An aspartate in a loop of small ribosomal subunit protein uS17 stood out at this site: in the starting antibody Fv, an arginine, a lysine, a serine and a valine all gathered around it. Nearby ran a target strand of mixed aliphatic and charged residues.

Target sequence: MNENTPEVEAAAKEGAHASSHERPYRKTLRGFVVSDKMDKTIVVEVEERVKHALYGKVLTKTNKFKAHDEDNVAGIGDRVLIMETRPLSATKRWRLVEVVEKAK

Starting Fv: VH: QVQLLESGGGLVQPGGSLRLSCAASGFTFSEYIMSWVRQAPGKGLEWVSGIEGEINRIYYADSVKGRFTISRDNSKNTLYLQMNSLRAEDTAVYYCARHRSRTLNVNDLDYWGQGTLVTVSS VL: QSVLTQPPSASGTPGQRVTISCSGSSSNKFTGNISWYQQLPGTAPKLLIYKNSERPSGVPDRFSGSKSGTSASLAISGLQSEDEADYYCSAWDLSLKAGVFGGGTKLTVL

This is the structural model for those sequences.
């Protein structure tokens, strides 16, 4: 299960998060924390570079996701990994998995 | 009620292989990050490897990369450690441990098994 | 390979307060949470403190933890003979992408 095939198969698309065929797979996103004002809640800005279908030019698309941070580990400017989860509130459908890099 | 029970330790020659198992009960195994931690006789604790429950991510200490493989079977509530190319310095008691937090960087191990001894000797 | 430094030993008499330090270097990435473990002789480690200062259920309040900058401290007040054990601090090292433990502190109750 080390570097398993399911992750590779989903990644054939774009760095996908495929798991083994027997394990649950949840979508993950990487981004930067832009708000940590609420208890156990962060807002993560995720940047996606997309190739314009018509012109081939690389464009930047950004979205914000509200994520659960049960232990209040992440702070503004941290680079984080979040994963899709069952809805925790009306707008909170992600949770913090890892702080990849701390803000300086 | 949380229980973790390691098995599969034993005596093995250098270069040999061994597979450890950890049977988990008393919690929803698939939701928790799990780790292996080892302790050489008379020495301190060394974190070995960890595996996520809900996503496909795996982590290794540099000392075991390329030789050890962590895995889990959520349908059997079992954590595994396949140890290959064993060396004398791999001699230790191996503990199975559960992470309290589902966030890796918190790295709190709230339940431990009693350990299984691996001896690598010729 | 421990990047967390603990004194190798500590001692005290019953009733006293003892502290055990845990230090990272200024160049490491341990700005996250510290946990502490107690290991009684012949037993598995037990979580004593998490998130720098939180106690799991069942851990007496005479055990306390704190963190300031790159240093953490475990304090044991009202020292008792059963506190004689090895104590380890732990954190996640962002550079290594691995858990790390301090080298451990053997506490002797005199």
């Amino acid at each position: 299960m080390n570097e398993n095939t399911p992750e590779v198969e989903a990644a054939a698309k774009e760095g996908a998060h495929a798991s083994s065929h027997e394990r649950p797979y949840r979508k993950t996103l990487r981004g930067f924390v832009v708000s940590d004002k609420m208890d156990k809640t962060i807002v993560v800005e995720v940047e996606e570079r997309v190739k314009h279908a018509l012109y081939g030019k690389v464009l930047t698309k950004t979205n914000k996701f509200k994520a659960h941070d049960e232990d209040n580990v992440a702070g503004i400017g941290d680079r984080v990994l979040i994963m899709e989860t069952r809805p925790l509130s009306a707008t909170k459908r992600w949770r913090l998995v890892e702080v990849v890099e701390k803000a300086k | 009620q949380v229980q973790l029970l390691e098995s599969g330790g034993g005596l093995v020659q250098p270069g040999g292989s061994l597979r450890l198992s950890c049977a988990a009960s008393g919690f929803t195994f698939s939701e928790y990050i799990m780790s292996w931690v080892r302790q050489a006789p008379g020495k301190g604790l060394e974190w070995v490897s960890g595996i996520e429950g809900e996503i496909n991510r795996i982590y290794y200490a540099d000392s075991v990369k390329g030789r050890f493989t962590i895995s889990r079977d959520n349908s059997k509530n079992t954590l595994y450690l396949q140890m290959n190319s064993l060396r004398a310095e791999d001699t230790a008691v191996y503990y199975c441990a559960r992470h309290r937090s589902r966030t890796l960087n918190v790295n709190d191990l709230d339940y431990w098994g009693q350990g299984t001894l691996v001896t690598v000797s010729s | 390979q421990s990047v967390l430094t603990q004194p190798p030993s500590a001692s005290g008499t019953p009733g006293q307060r003892v502290t055990i330090s845990c230090s990272g270097s200024s160049s490491n990435k341990f700005t996250g949470n510290i946990s502490w473990y107690q290991q009684l002789p012949g037993t598995a480690p037990k979580l004593l403190i998490y998130k720098n200062s939180e106690r799991p259920s069942g851990v007496p309040d005479r055990f306390s933890g704190s963190k300031s900058g790159t240093s953490a401290s475990l304090a044991i007040s009202g020292l008792q003979s059963e506190d004689e054990a090895d104590y380890y601090c732990s954190a996640w090292d962002l550079s290594l992408k691995a858990g790390v433990f301090g080298g451990g502190t053997k506490l002797t109750v005199l």

Every structure and binding outcome here was predicted, with no measured affinity behind it. Numbering is sequential along each chain; binder residues are marked VH or VL, and unmarked residues belong to the target.

Initially, CDR-H3 followed the strand from Arg95 to Val99 and shared the aspartate, Asp71, with CDR-L2. CDR-H2 covered Thr28, Met83 and Val97, while CDR-L3 reached Lys102. This design was the first incumbent, the standard against which variants were judged.

Phenylalanine in place of VH Arg102, with lysine in place of VL Thr31, left the modelled interaction about the same. The phenylalanine no longer lay against Arg95 but kept the hydrogen bond to it, which came from the binder's main chain. In CDR-L1, the threonine had only grazed Lys102, and the lysine found no lasting partner. Neither was kept.

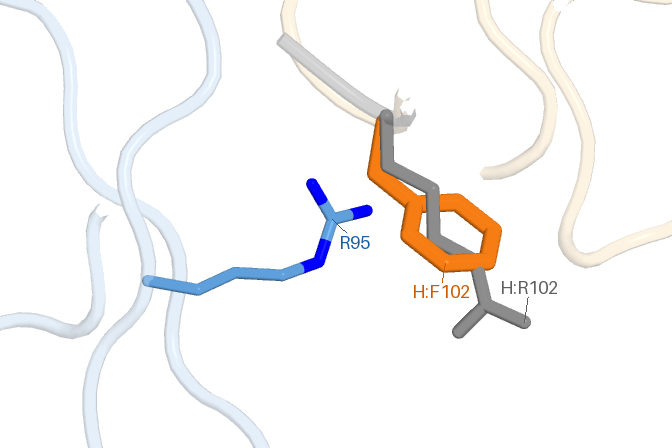
Phenylalanine (orange) in place of VH Arg102 (gray), beside target Arg95 (blue). The close-ups each come from a single predicted structure, whose polar contacts are dashed; the text goes by what most predictions agree on, which may be fewer bonds.

With glycine in place of VH Asn105 and asparagine in place of VL Lys97, the modelled interaction became far weaker. VH Asn105 had rested against Glu98 and Val99 and hydrogen-bonded to the Val99 backbone; glycine, lacking a side chain, did neither. The new CDR-L3 asparagine bonded to Asn4, but the Fv shifted and VL Lys51 lost its salt bridge to Asp71. The lost hold on the strand was a plausible cause, though the substitutions were not separated.

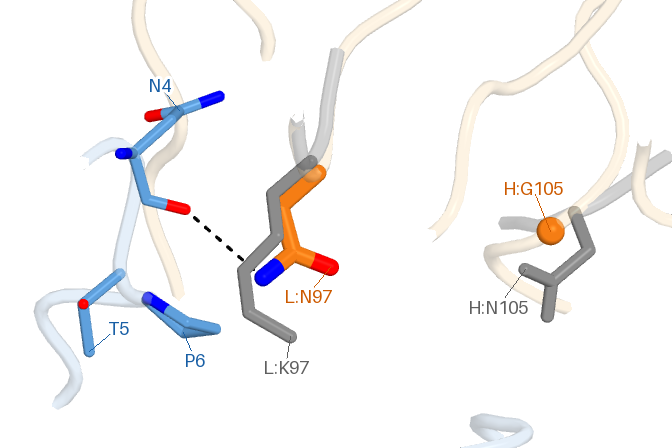
Glycine in place of VH Asn105 and asparagine in place of VL Lys97, with Asn4, Thr5 and Pro6, the old binder superimposed on the new pose.

Tyrosine in place of VL Lys51 greatly weakened the modelled interaction. This CDR-L2 lysine had lain against Asp71 and paired with its charge, which a neutral ring could not do. No reliable pose emerged, so it could only be inferred that nothing in this design made up for the lost pairing.

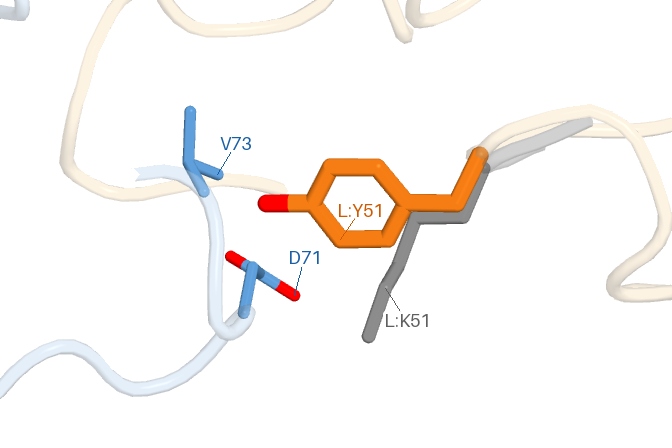
Tyrosine in place of VL Lys51, superimposed on the earlier pose beside Asp71 and Val73.

Glutamine in place of VH Arg102 made little difference to predicted binding, and the incumbent stayed. Like arginine, it leaned on Arg95 and bonded to it through the main chain. Together with the phenylalanine result, this suggested that the position needed no positive charge.

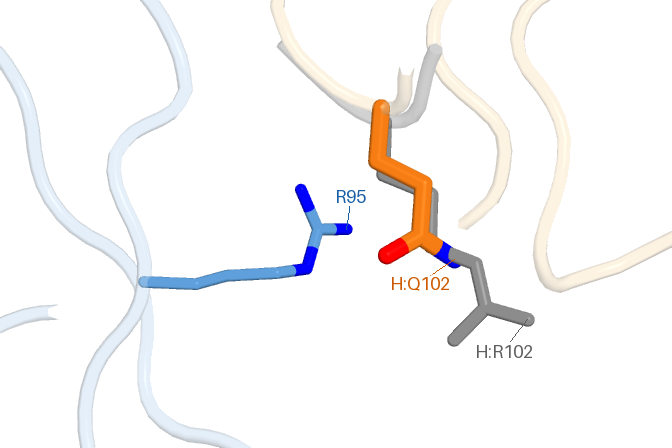
Glutamine in place of VH Arg102, beside Arg95.

The modelled interaction weakened with aspartate in place of VH Glu54 and methionine in place of VH Thr103. The shorter acid kept the salt bridge to Arg95 but no longer reached Met83. Methionine gave up threonine's hydrogen bond to the Leu96 backbone and spread over Val73 and the strand from Leu96 to Val99. The Fv adopted a different pose, and broader coverage apparently did not repay the losses.

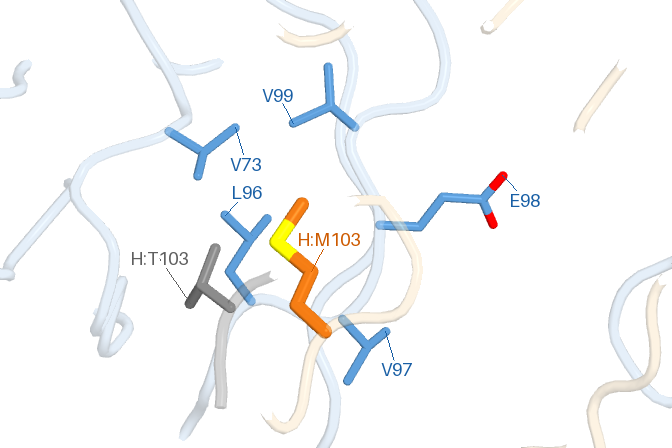
Methionine in place of VH Thr103, with Val73 and Leu96 through Val99.

Tyrosine in place of VH Gly53, paired with lysine in place of VH Arg57, gave a weaker modelled interaction. Lysine preserved the salt bridge to Glu98, but left Leu81 and remained near the like charge of Arg30. Where glycine had brushed Arg23, tyrosine made no stable contact, and VH Ile55 lost its main-chain bond to that arginine. Either substitution could have unsettled CDR-H2.

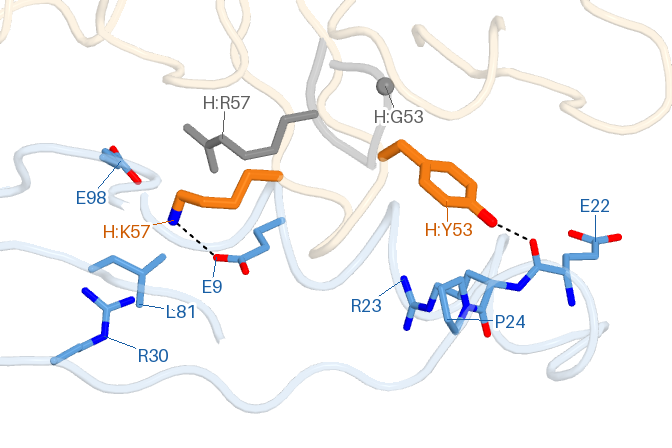
Tyrosine in place of VH Gly53 and lysine in place of VH Arg57, with Arg23, Arg30, Leu81 and Glu98.

Tyrosine in place of VL Leu94 strengthened the modelled interaction, and this variant became the incumbent. Leucine had met only Lys102, whereas the larger ring also lay against Val99, probably burying more nonpolar surface under CDR-L3. As the pose adjusted, VH Glu54 settled against Arg26 and VH Thr103 against Val73.

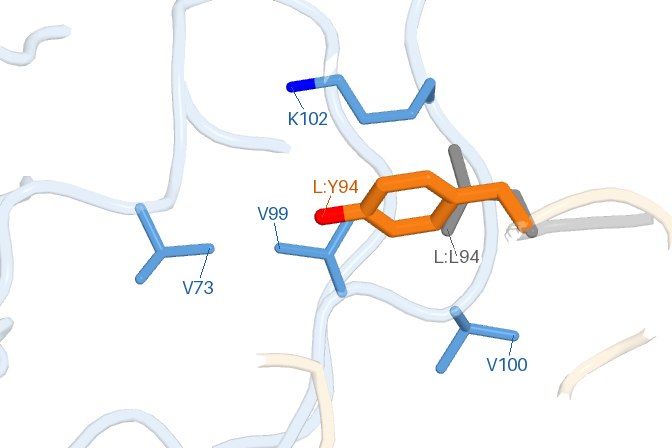
Tyrosine in place of VL Leu94, with Val99 and Lys102.

Threonine in place of VH Ser101 and phenylalanine in place of VH Leu104 made the modelled interaction much weaker than the new incumbent's. Serine's hydrogen bond to Asp71 disappeared, as did leucine's main-chain pairing with Val97 and its close fit against Glu98. Both replacements merely skimmed the target, suggesting that added bulk kept CDR-H3 from seating properly. A side-chain change can thus cost a bond between backbones.

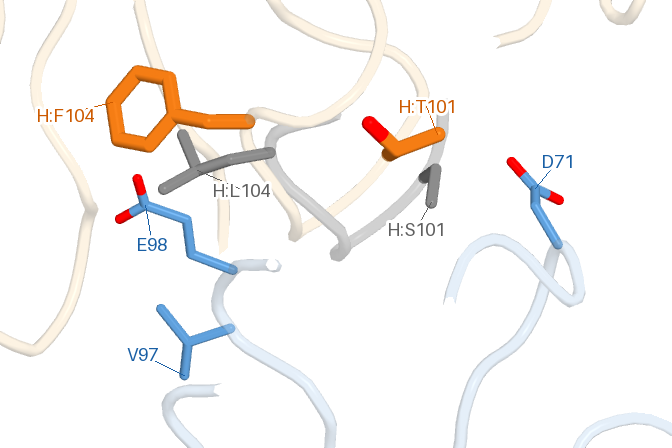
Threonine in place of VH Ser101 and phenylalanine in place of VH Leu104, with Asp71, Val97 and Glu98.

A variant carrying lysine in place of VH Arg57 and tyrosine in place of VH Asn105 was predicted to bind far more weakly. Lysine again held Glu98 and released Leu81. Tyrosine bonded to Asp69 and covered Val73 and much of the strand, but forfeited the hydrogen bond to the Val99 backbone; VH Glu54 also parted from Arg26. Well-placed polar bonds may have mattered more than extra surface.

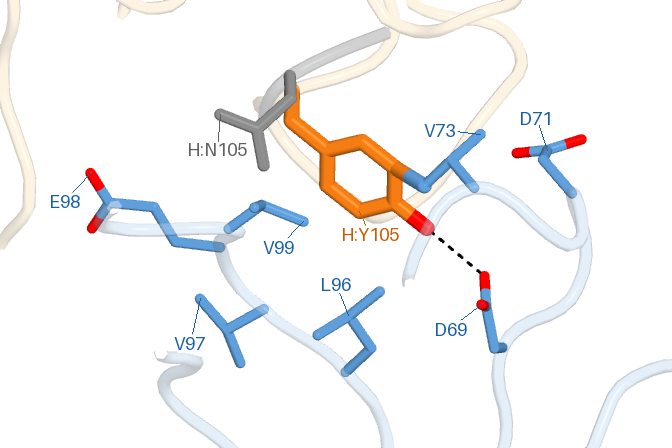
Tyrosine in place of VH Asn105, with Asp69, Val73 and Leu96 through Val99.

With histidine in place of VH Glu52 and valine in place of VH Ile55, the modelled interaction grew stronger, and both joined VL Tyr94 in the incumbent. Histidine kept the contact with Val97 and added Met83, while valine still covered Thr28, Met83 and Val97. CDR-H2 gave up its bonds to Arg23 and salt bridges to Arg95, but VH Glu54 now paired backbone to backbone with Arg26, and VH Asn56 met Tyr25. This reseating probably explained the gain, which could not be assigned to either substitution alone.

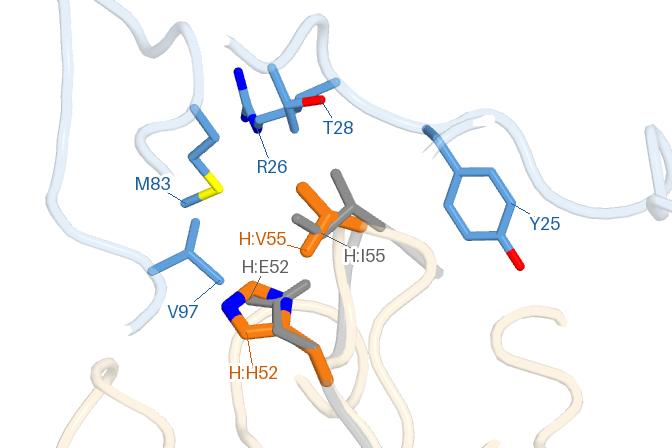
Histidine in place of VH Glu52 and valine in place of VH Ile55, with Tyr25, Arg26, Thr28, Met83 and Val97, the old binder superimposed on the new pose.

Arginine in place of VH Ser101 weakened the modelled interaction. It exchanged a hydrogen bond to Asp71 for seemingly attractive salt bridges with Glu70 and Asp71. However, the shifted pose brought VH Asp108 near the like charge of Asp71 and drew VH Thr103 off Val73, costs that may have outweighed the new pairing.

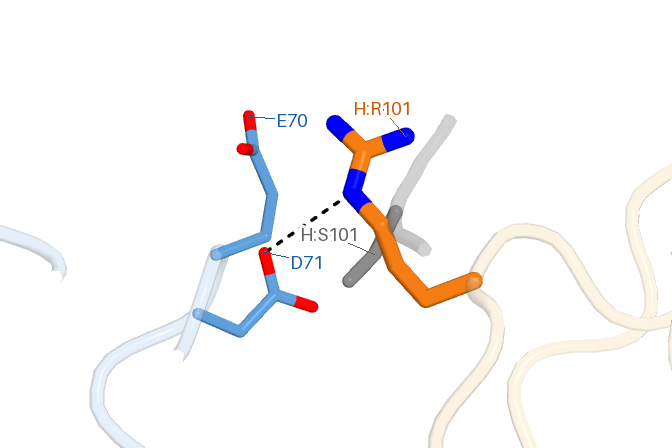
Arginine in place of VH Ser101, with Glu70 and Asp71.

Predicted binding fell with leucine in place of VH Gly53. Neither residue held the target steadily, so direct contacts offered no explanation, although VH Thr103 left Val73. Since the tyrosine variant had also fared worse, the loop may have needed glycine's small size or conformational freedom.

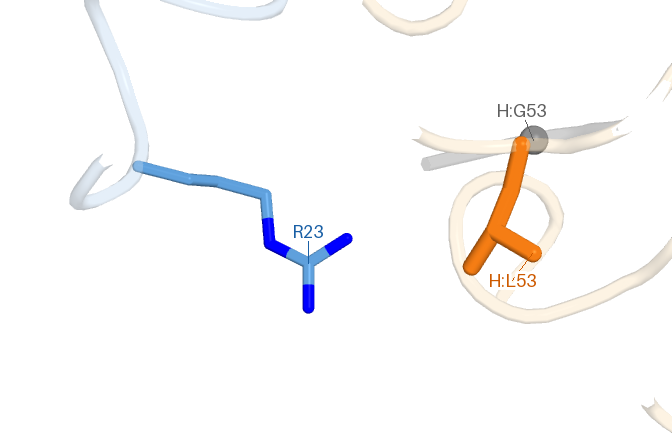
Leucine in place of VH Gly53, with Arg23, the old binder superimposed on the new pose.

Leucine in place of VH Glu54 left the modelled interaction essentially unchanged and was not adopted. The salt bridge to Arg26 vanished, but the backbone pairing and the contacts with Arg26 and Met83 survived. Reach and main-chain placement seemed to count for more than charge.

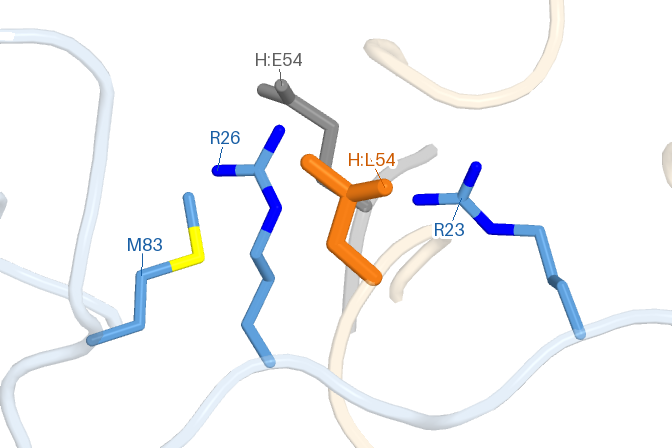
Leucine in place of VH Glu54, with Arg23, Arg26 and Met83.

Serine in place of VH Glu54, combined with alanine in place of VH Asn56, sharply weakened the modelled interaction. The original side chains had covered Arg26, Met83 and Tyr25. Shortening both may have left CDR-H2 too little support, but without a trustworthy pose the new contacts were unknown.

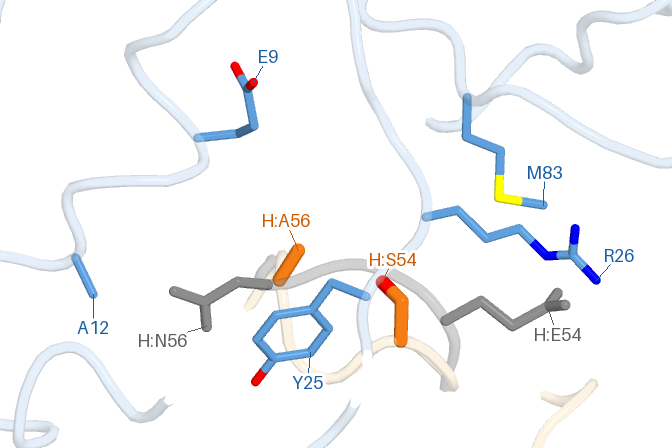
Serine in place of VH Glu54 and alanine in place of VH Asn56, superimposed on the earlier pose with Tyr25, Arg26 and Met83.

The modelled interaction held level with leucine in place of VL Thr31, and the incumbent remained. Neither side chain engaged the target consistently. A shift brought VH Asn56 against Ala12 and VL Phe30 against Lys102, without evident benefit.

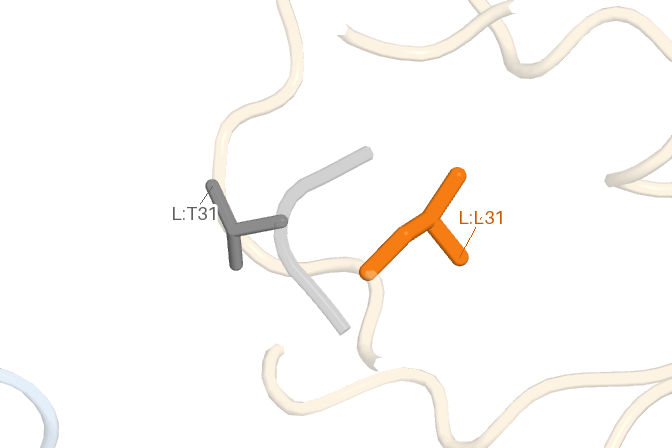
Leucine in place of VL Thr31, the old binder superimposed on the new pose, with no target residue near enough to draw.

Serine in place of VH Tyr59 and phenylalanine in place of VH Asn105 produced a far weaker modelled interaction. The tyrosine had lain against Glu98 and hydrogen-bonded to it; serine fell short. Phenylalanine, with no polar group to offer the Val99 backbone, only brushed Val97. Every variant lacking VH Asn105 had suffered badly, although each carried a second substitution.

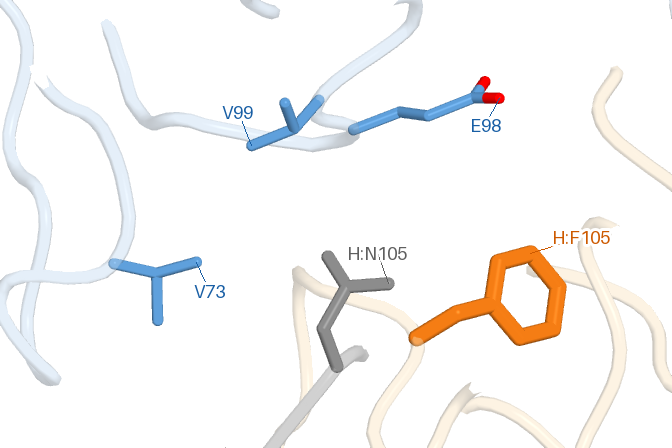
Phenylalanine in place of VH Asn105, with Val73, Glu98 and Val99.

Phenylalanine in place of VH Val106, together with tyrosine in place of VL Lys51, left predicted binding about where it was, and neither was retained. Tyrosine replaced the salt bridge with hydrogen bonds to the backbone of Asp71 and Asn72, while phenylalanine pressed against Asp71 and Val73, which valine had scarcely reached. The same tyrosine had been very costly alone. The phenylalanine may have compensated, but the incumbent had also changed in the meantime.

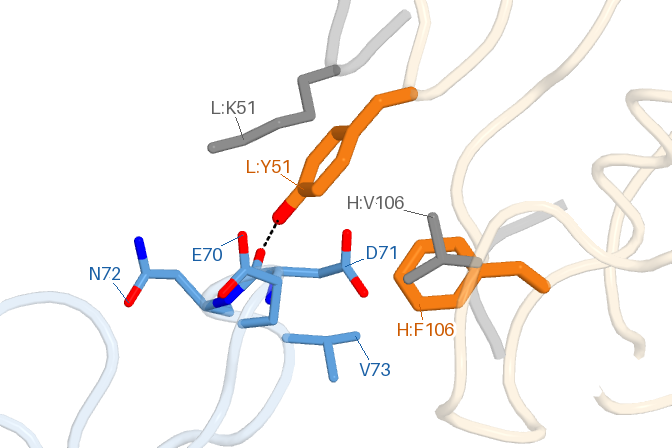
Phenylalanine in place of VH Val106 and tyrosine in place of VL Lys51, with Glu70 through Val73.

The best design overall therefore carried VL Tyr94, VH His52 and VH Val55. Its interface was confidently predicted, and its modelled interaction was stronger than that of the starting Fv.

Final Fv: VH: QVQLLESGGGLVQPGGSLRLSCAASGFTFSEYIMSWVRQAPGKGLEWVSGIHGEVNRIYYADSVKGRFTISRDNSKNTLYLQMNSLRAEDTAVYYCARHRSRTLNVNDLDYWGQGTLVTVSS VL: QSVLTQPPSASGTPGQRVTISCSGSSSNKFTGNISWYQQLPGTAPKLLIYKNSERPSGVPDRFSGSKSGTSASLAISGLQSEDEADYYCSAWDYSLKAGVFGGGTKLTVL

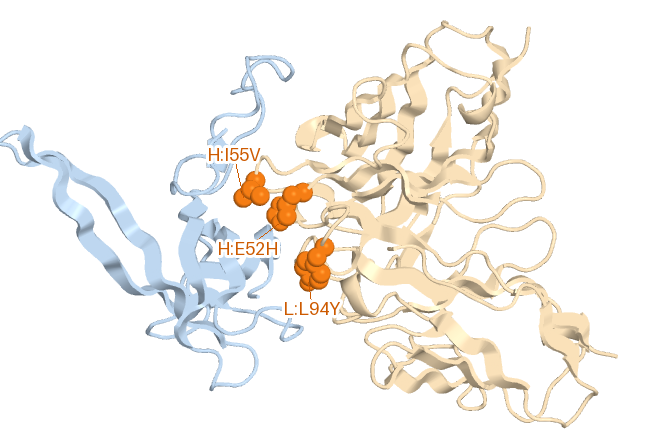
The final complex, with the target pale blue, the binder pale orange and the side chains that differ from the start as orange spheres.

The predictions favored a binder that followed the target strand closely, with VH Leu104 and VH Asn105 bonding to the backbone of Val97 and Val99, and VH Arg57 and VH Tyr59 holding Glu98. They preferred an aromatic ring at VL 94 over Val99 and Lys102, and the pairing of VH His52 with VH Val55 over Met83 and Val97. VH 54 appeared to need enough length to reach Arg26 and Met83, charged or not. Asp71 was suited by a small hydrogen-bond donor at VH 101, flanked by VH Arg100 and VL Lys51, the lysine proving replaceable in only one of the settings tried. VH 102 and VL 31 tolerated change. The predictions argued against bulk at VH 53 or VH 101, against shortening VH 54 and VH 56 together, and against trading hydrogen bonds to the strand's backbone for larger side chains.